Nanobody mutations at the surface of a bacterial IrrE N-terminal-like domain

The binder covers a patch of a bacterial IrrE N-terminal-like domain-containing protein where strands present aromatic and aliphatic side chains. Neighbouring loops add hydrophobic and charged residues, and a short stretch of helix completes the site. The binder is a 112-residue nanobody (VHH). All structures and binding effects described here are computed, and none has been measured.

Target sequence: MNIAKRKALEIVNQYGSNLQDILDAESIGIIEYPLVDRLKELYFGDFIVLKVGLPESERKELIAHALGHHFLHAGNHLAASSGAYSWDKLQERQAEVFAAYLLMPKLRLTTRHFQTSISNLVEDYGITEKFAGFRLKLLEAYKQ

Starting nanobody: EVQLVESGGGLVQAGGSLRLSCVASGITLEYVALAWYRQPPGNERDWVATIVGSITKYADSVKGRFTVSRDNAKNTLYLQMNSLEPEDTATYYCWDIDRDIWGQGTLVTVSS

The predicted pose of the binder on its target:
Amino acid sequence: MNIAKRKALEIVNQYGSNLQDILDAESIGIIEYPLVDRLKELYFGDFIVLKVGLPESERKELIAHALGHHFLHAGNHLAASSGAYSWDKLQERQAEVFAAYLLMPKLRLTTRHFQTSISNLVEDYGITEKFAGFRLKLLEAYKQ
Amino acid sequence: EVQLVESGGGLVQAGGSLRLSCVASGITLEYVALAWYRQPPGNERDWVATIVGSITKYADSVKGRFTVSRDNAKNTLYLQMNSLEPEDTATYYCWDIDRDIWGQGTLVTVSS
Repeated sequence: MNIAKRKALEIVNQYGSNLQDILDAESIGIIEYPLVDRLKELYFGDFIVLKVGLPESERKELIAHALGHHFLHAGNHLAASSGAYSWDKLQERQAEVFAAYLLMPKLRLTTRHFQTSISNLVEDYGITEKFAGFRLKLLEAYKQ
Repeated sequence: EVQLVESGGGLVQAGGSLRLSCVASGITLEYVALAWYRQPPGNERDWVATIVGSITKYADSVKGRFTVSRDNAKNTLYLQMNSLEPEDTATYYCWDIDRDIWGQGTLVTVSS
């Protein structure tokens, strides 16, 4: 079983899938700041800085992504980095998988039509089409 | 073009203080997420401090001794270093996190 999927489901079982409840349980605050175009999020252990003006769908995904790093990679959390980025490609992929299962822990397809399934997920969960598509790929790969 | 230039490094005795500056040109530092890193001789770069707006964070090894600040009117990032120890010897770099731009570094040597 994928480690990121397993951890996300454990967190959902422990705290539910409401992001604010999880943030409160982990004592993580949210700060909005006018970061520049490429930088949308910074994770500092006890808070997450988000770029102002992001759509709610993108905010959810970024918070869930940061929580992935929190639960999977952090201990000490800032940027014991070498180079330009705090996280390597494996860690980023793990955070993406974590976010997908945290926000959408269990799916049951009601149609075989891929684009209709995406539209339903976007409406039901308030997430982006790209994120819905990613979650559907995970459903196919892991049968959950 | 866009440049970050550090200054203020030098030789100082243990227990002493230094103030490093990082002056930006070609960009405005307001609203930029900024950090200080250091590279001890023969080692990798280590995170020192980050500033985003009024939020500051520090590595445990420098908490209480170092203070990061920004002067938007001078387009300058500062690192005030107090109670310096020989283990603080390193080349110090400022980093524009968003644009992934580093300065050239300024050497700090702390003698016992």

Numbering is sequential along each chain and follows no antibody scheme. Each variant mutates the binder and is compared with the baseline, the best design up to that point.

D98S replaces a CDR3 aspartate that rests against target Val36 and Leu39 and hydrogen-bonds to the Leu39 backbone. The thing to know about D98S is that it is predicted to strengthen the interaction greatly, and it becomes the baseline. Serine gives up the hydrogen bond but keeps both packing contacts, while binder Arg99 now meets target Asp37. Removing a negative charge beside hydrophobic residues and an aspartate probably outweighs the lost bond.

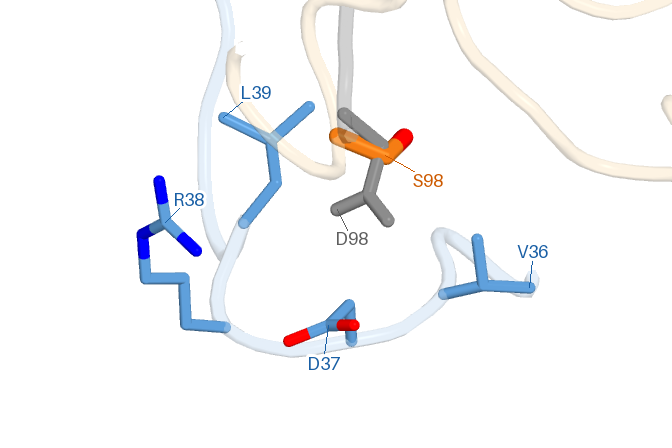
D98S beside target Val36, Asp37, Arg38 and Leu39, with the old side chain gray, the new one orange and target residues blue. Only one of the repeated predictions is pictured each time, with dashes for its possible hydrogen bonds; only those that persist from model to model count as bonds in the text.

Y31N/G53A alters CDR1 Tyr31, which lies against target Tyr33 and Pro34, and CDR2 Gly53, whose backbone hydrogen-bonds to Tyr33. What follows for predicted binding is impairment, so the baseline stays. Both new residues touch target Tyr33 and Asn31 hydrogen-bonds to it, but the Pro34 contact and the glycine's bond are gone. Either loss could be responsible.

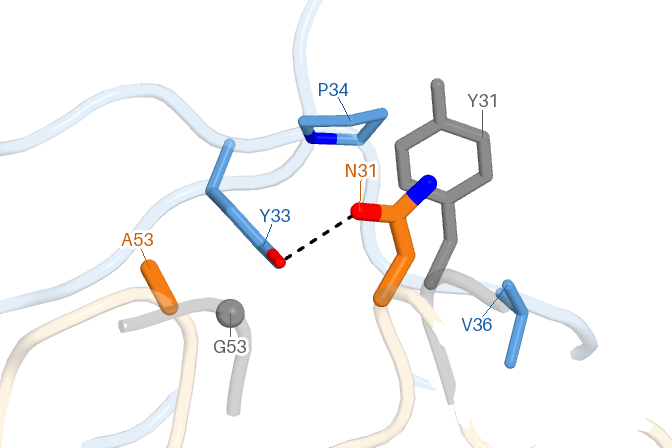
Y31N/G53A with target Tyr33, Pro34 and Val36.

G53S changes only the glycine that bonds to target Tyr33. Our calculations indicate that it disfavors complex formation, and it is dropped. Ser53 keeps the backbone bond and adds packing against Tyr33, and binder Val52 reaches target Val49. These gains do not explain the result.

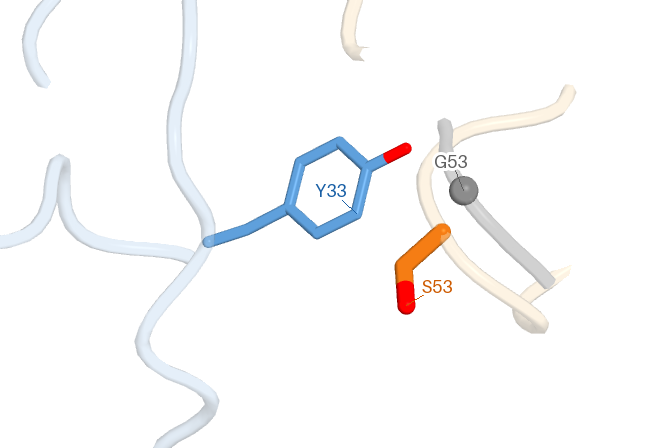
G53S next to target Tyr33.

V32S/I55L changes CDR1 Val32, which contacts target Val36, and CDR2 Ile55, which sits on target Ile31 and Phe47. According to the structural model, the pair increases binding, and both mutations join the baseline. Ser32 only grazes Val36, while Leu55 adds target Phe44 to its partners. Binder Val52 gains target Val49, and binder Lys57 loses its salt bridge to target Asp46. Leucine may fit the hydrophobic strands better, though its effect cannot be separated from the serine's.

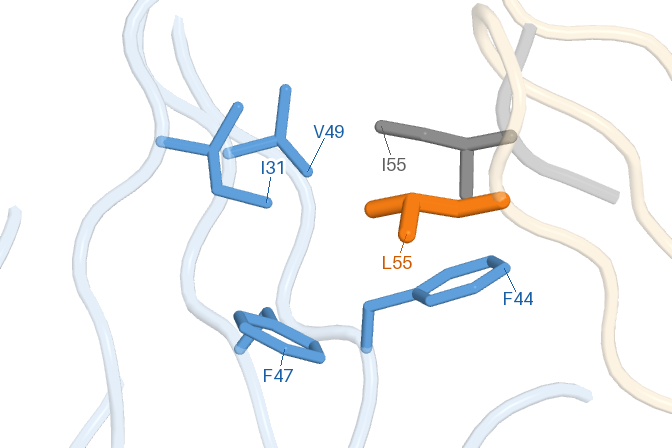
I55L among target Ile31, Phe44, Phe47 and Val49.

S98T adds a methyl group to the serine lying against target Val36 and Leu39. With this mutation present, the binder's hold is expected to loosen, so serine stays. Threonine keeps both contacts, and binder Tyr31 gains a backbone-to-backbone hydrogen bond with Val36. The contacts show no clear cause, but a branched side chain may sit less comfortably against this loop.

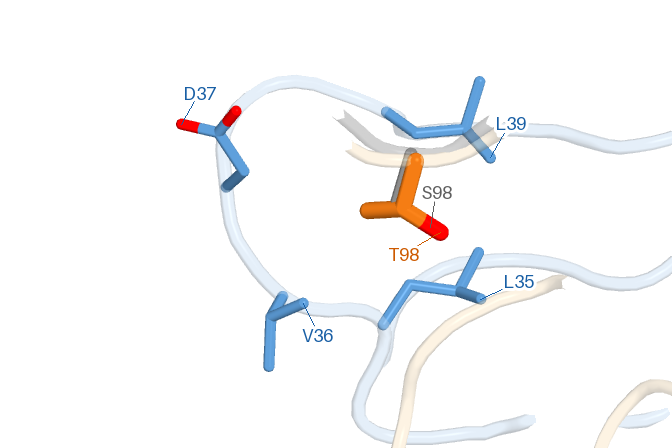
S98T with target Leu35, Val36, Asp37 and Leu39.

G53A, now alone, replaces the glycine hydrogen-bonded to target Tyr33. The mutant is predicted to bind about as well as the baseline and is not kept. Alanine trades the bond for packing against Tyr33, while binder Tyr31 and Thr50 gain hydrogen bonds to the backbones of target Val36 and Gly83, respectively. This tolerance suggests that Y31N was the costly half of the earlier pair, although the baseline has since changed.

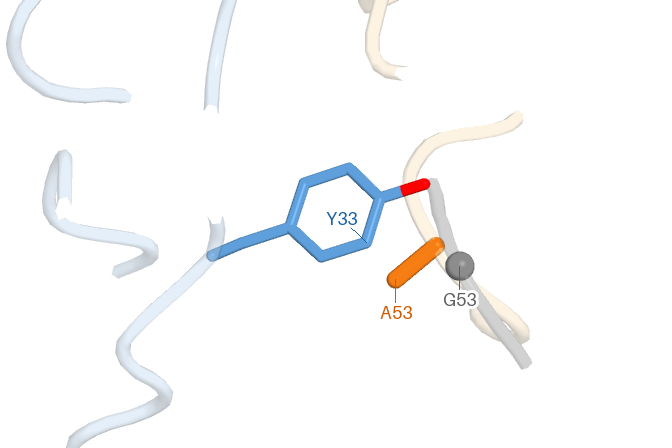
G53A next to target Tyr33.

S32H/L55I replaces the serine that grazes target Val36 and reverts the leucine on target Ile31, Phe44 and Phe47. The point to note is that the pair weakens the modelled interaction, and it is set aside. His32 contacts Val36, Ile55 keeps the leucine's partners, and binder Lys57 and Arg99 form salt bridges to target Asp46 and Asp37, respectively. However, binder Val52 loses target Leu42 and Val49, and binder Ser98 loses target Leu39. The salt bridges apparently do not repay the lost hydrophobic packing.

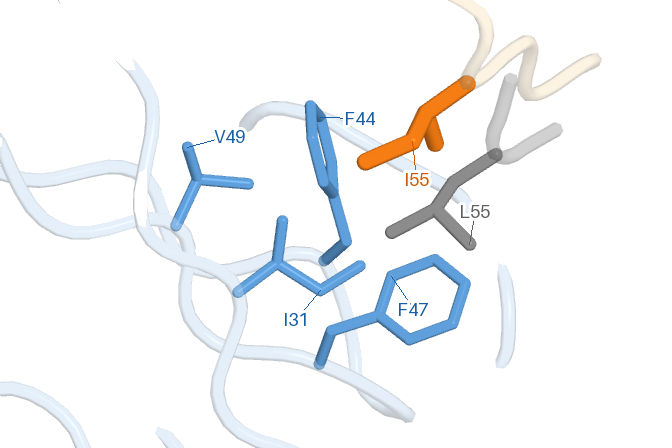
L55I among target Ile31, Phe44, Phe47 and Val49.

I97L changes the binder at a CDR3 isoleucine that only brushes target Leu39. What follows for computed binding is essentially no net effect, and the baseline stands. Leucine makes similarly faint contact with target Leu42 and Tyr85, so one marginal contact seems to have been exchanged for another.

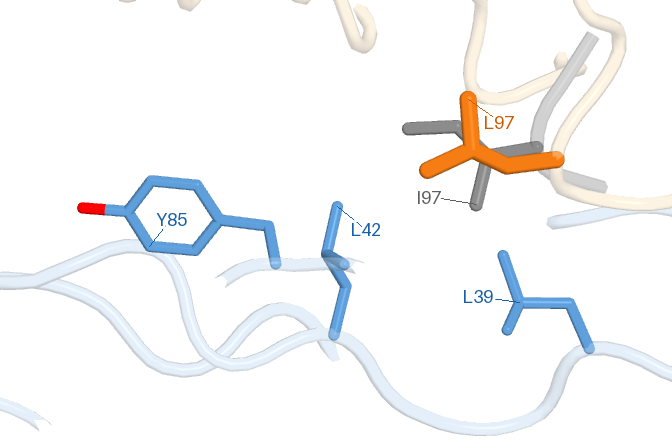
I97L near target Leu39, Leu42 and Tyr85.

T56Y/S98I enlarges CDR2 Thr56, which lightly touches target Phe44, and the serine on target Val36 and Leu39. Our calculations indicate that the pair strongly disfavors complex formation, and neither mutation is kept. Tyr56 finds no stable partner, while Ile98 adds target Leu35. New polar contacts form elsewhere, but binder Val52 loses target Leu42 and binder Arg99 loses target Asp37. A poor fit of branched isoleucine would agree with the threonine result, though Tyr56 may also contribute.

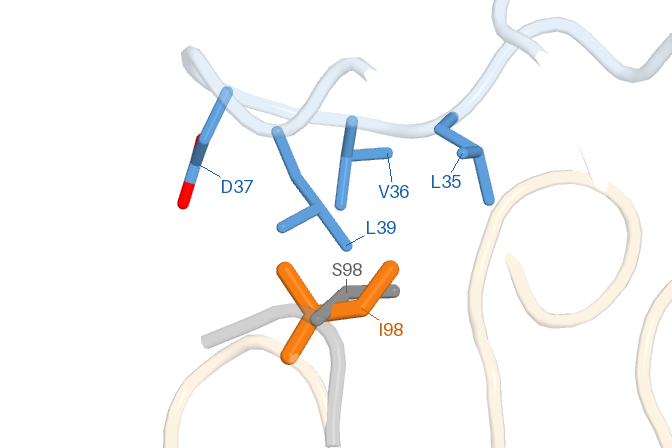
S98I with target Leu35, Val36, Asp37 and Leu39.

S98A/D100E removes the hydroxyl from that same serine and lengthens CDR3 Asp100, which has no lasting target contact. According to the structural model, binding decreases sharply, and the baseline is retained. Ala98 keeps target Leu39 but loses Val36, Glu100 remains unengaged, and binder Arg99 gains a salt bridge to target Asp37. Small size alone may not be enough at position 98, but an indirect effect of the glutamate cannot be excluded.

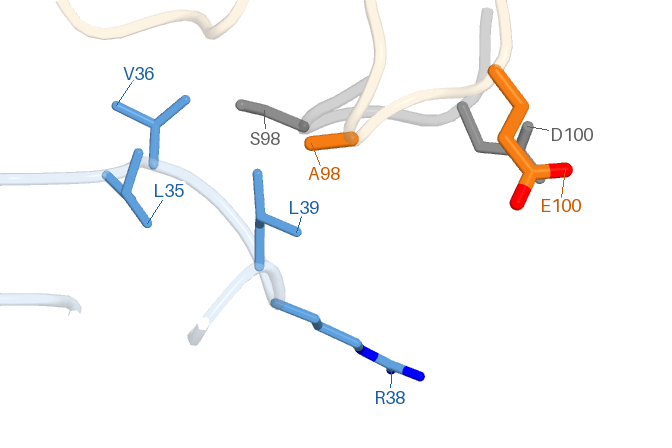
S98A/D100E with target Leu35, Val36, Arg38 and Leu39.

G53A/I97R replaces the glycine bonded to target Tyr33 and the isoleucine that brushes target Leu39. Provided both mutations are present, the binder's hold is predicted to tighten, and this variant becomes the baseline. Ala53 again packs against Tyr33. Arg97 lies along target Leu42 and Ser86 and hydrogen-bonds to the target Tyr85 backbone. Binder Lys57 also meets Tyr85, and binder Tyr31 gains the backbone bond to target Val36. Since G53A alone is neutral on the same baseline, the gain probably comes from arginine, whose long chain can pack while its tip reaches a backbone acceptor.

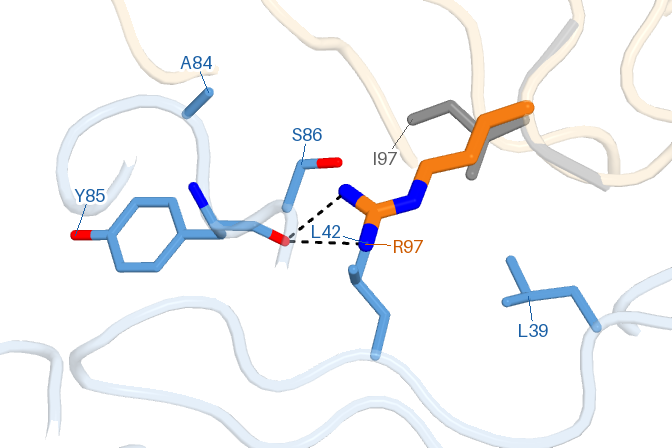
I97R among target Leu39, Leu42, Ala84, Tyr85 and Ser86.

S32V/L55R reverts the serine near target Val36 and replaces the leucine on target Ile31, Phe44 and Phe47. The mutant is expected to bind far less avidly than the baseline and is dropped. Val32 scarcely reaches Val36, Arg55 keeps the leucine's partners, and binder Arg97 loses target Ser86. Placing a charge on a hydrophobic patch is a likely cost, although the two mutations are not tested separately.

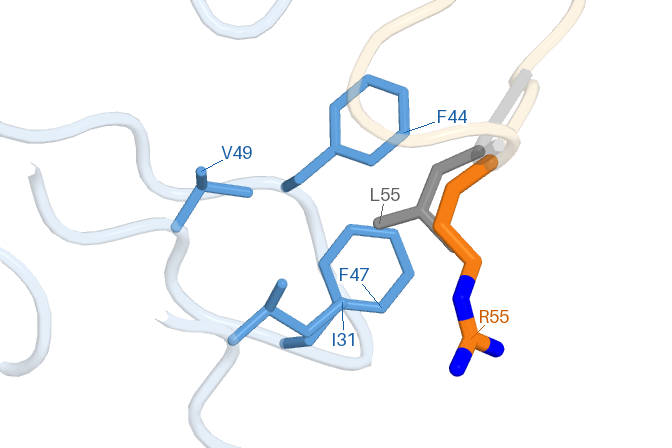
L55R among target Ile31, Phe44, Phe47 and Val49.

S32F/R99S changes the serine that grazes target Val36 and CDR3 Arg99, which rests on target Val36 and Asp37. The thing to know about this pair is that it greatly weakens the predicted interaction, so it is not carried forward. Phe32 contacts Val36, but Ser99 has no stable partner. Despite some gains elsewhere, binder Tyr31 and Ser98 lose their links to Val36, and binder Val52 loses target Tyr33. The ring may crowd the loop, the arginine may be missed beside acidic Asp37, or both.

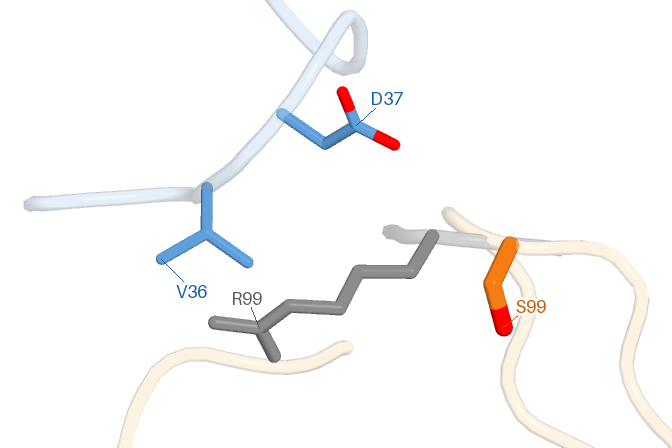
R99S beside target Val36 and Asp37.

S98Y puts an aromatic ring in place of the serine on target Val36 and Leu39. What follows for modelled binding is severe impairment, and serine stays. Tyr98 contacts target Asp37, Arg38 and Leu39 but not Val36. Binder Arg99 gains a salt bridge to Asp37, yet binder Val52, Lys57 and Arg97 lose target Tyr33, Tyr85 and Ser86, respectively. Such scattered losses suggest that bulk here shifts how the whole binder sits.

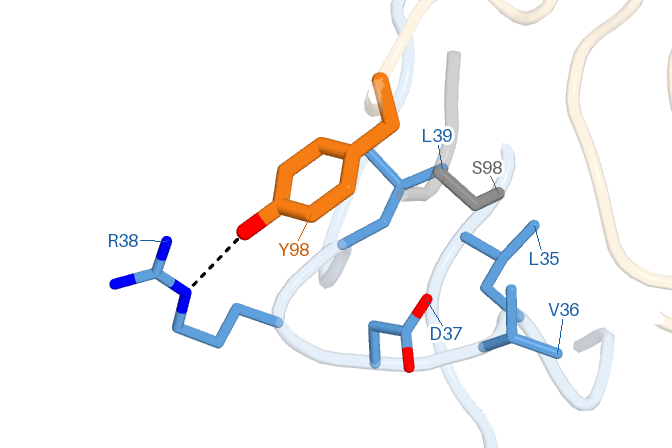
S98Y with target Leu35, Val36, Asp37, Arg38 and Leu39.

V52F enlarges a CDR2 valine nestled among target Tyr33, Leu42, Phe44 and Val49. Our calculations indicate that it strongly disfavors complex formation, and valine is kept. The complex cannot be modelled reliably, so the new contacts are unknown. The ring is plausibly too large for the space that valine fills.

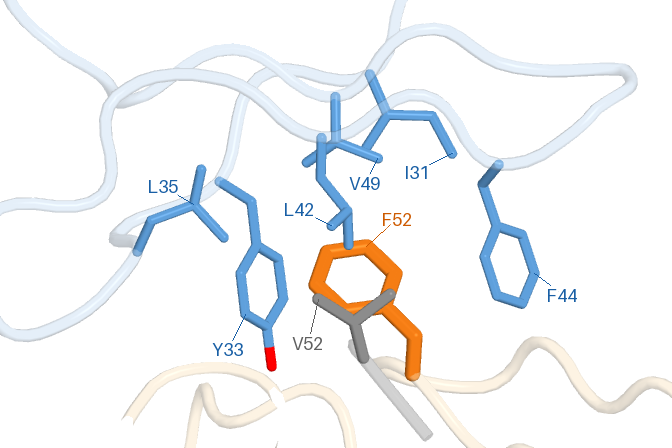
V52F with target Ile31, Tyr33, Leu35, Leu42, Phe44 and Val49.

Y31N/S98I changes the tyrosine that covers target Tyr33 and Pro34 and shares a backbone bond with target Val36, along with the serine on Val36 and Leu39. According to the structural model, binding falls steeply, and the baseline stands. Asn31 retains those contacts and adds a backbone hydrogen bond to Tyr33, while Ile98 adds target Leu35. Binder Lys57 and Arg97 lose target Tyr85 and Ser86, as they do with S98Y. Bulk at position 98 may again be involved, but both mutations have appeared in earlier unfavorable pairs.

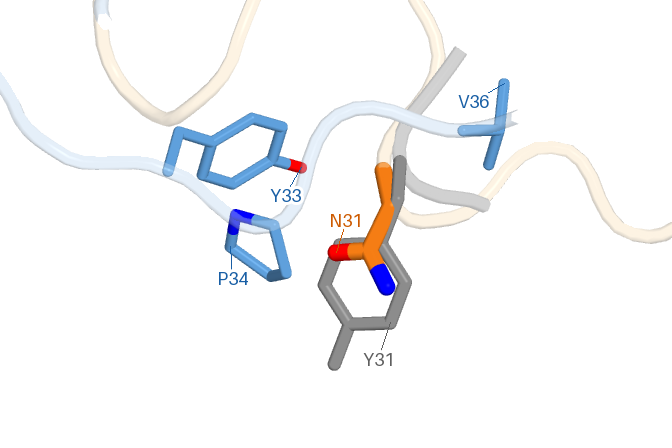
Y31N with target Tyr33, Pro34 and Val36.

T56L/R97F replaces the threonine that lightly touches target Phe44 and the arginine that engages target Leu42, Tyr85 and Ser86. With both mutations present, the binder's hold is expected to loosen greatly, and neither is kept. Leu56 still only skims Phe44. Phe97 contacts target Leu39 in place of all the arginine's partners, and binder Tyr31 loses its backbone bond to target Val36. A phenyl ring cannot donate arginine's hydrogen bond, which is a plausible cause, though Leu56 may share in the effect.

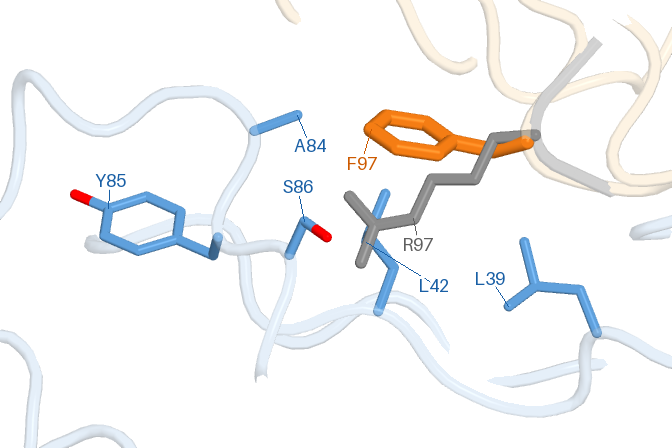
R97F among target Leu39, Leu42, Ala84, Tyr85 and Ser86.

The best design overall carries V32S/G53A/I55L/I97R/D98S. It is predicted to bind far better than the starting nanobody, and its interface is modelled with confidence.

Final sequence: EVQLVESGGGLVQAGGSLRLSCVASGITLEYSALAWYRQPPGNERDWVATIVASLTKYADSVKGRFTVSRDNAKNTLYLQMNSLEPEDTATYYCWDRSRDIWGQGTLVTVSS

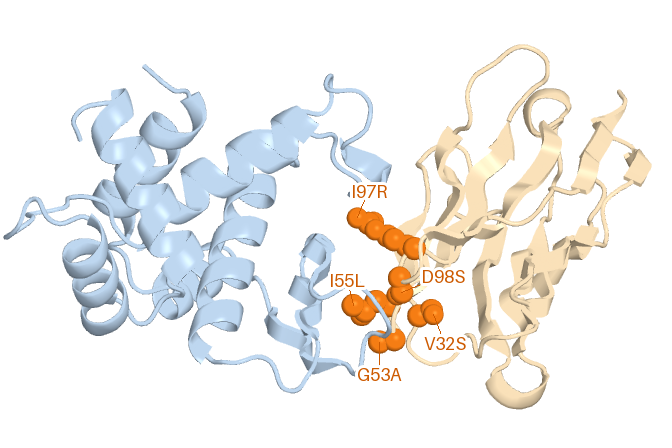
The whole final complex, with the target pale blue, the binder pale orange and side chains that differ from the start as orange spheres.

On the target's strands, the predictions favor modestly sized aliphatic side chains from CDR2. Binder Val52 sits among target Tyr33, Leu42, Phe44 and Val49, and binder Leu55 covers target Ile31, Phe44 and Phe47. Beside target Tyr33, they favor tyrosine at binder position 31 and glycine or alanine at 53. Binder Thr50, Lys57 and framework Trp47 complete the interface, with Lys57 salt-bridged to target Asp46 in the final model, but these positions are untested.

At the target's loops, the predictions favor a long hydrogen-bond donor at binder position 97, where arginine reaches the target Tyr85 backbone, and a small, uncharged serine at 98 against target Val36 and Leu39. Binder Arg99 beside target Asp37 and binder Ser32 also look worth keeping, although the evidence for them, as for Tyr31 and Leu55, comes only from paired mutations.

The predictions argue most directly against phenylalanine at binder position 52, serine at 53, and aspartate, threonine or tyrosine at 98. Paired mutations also cast doubt on rings at 32, arginine at 55, phenylalanine at 97, and isoleucine or alanine at 98. Extra salt bridges appear in several variants with weaker predicted binding, so they are a poor reason to give up existing packing on this surface.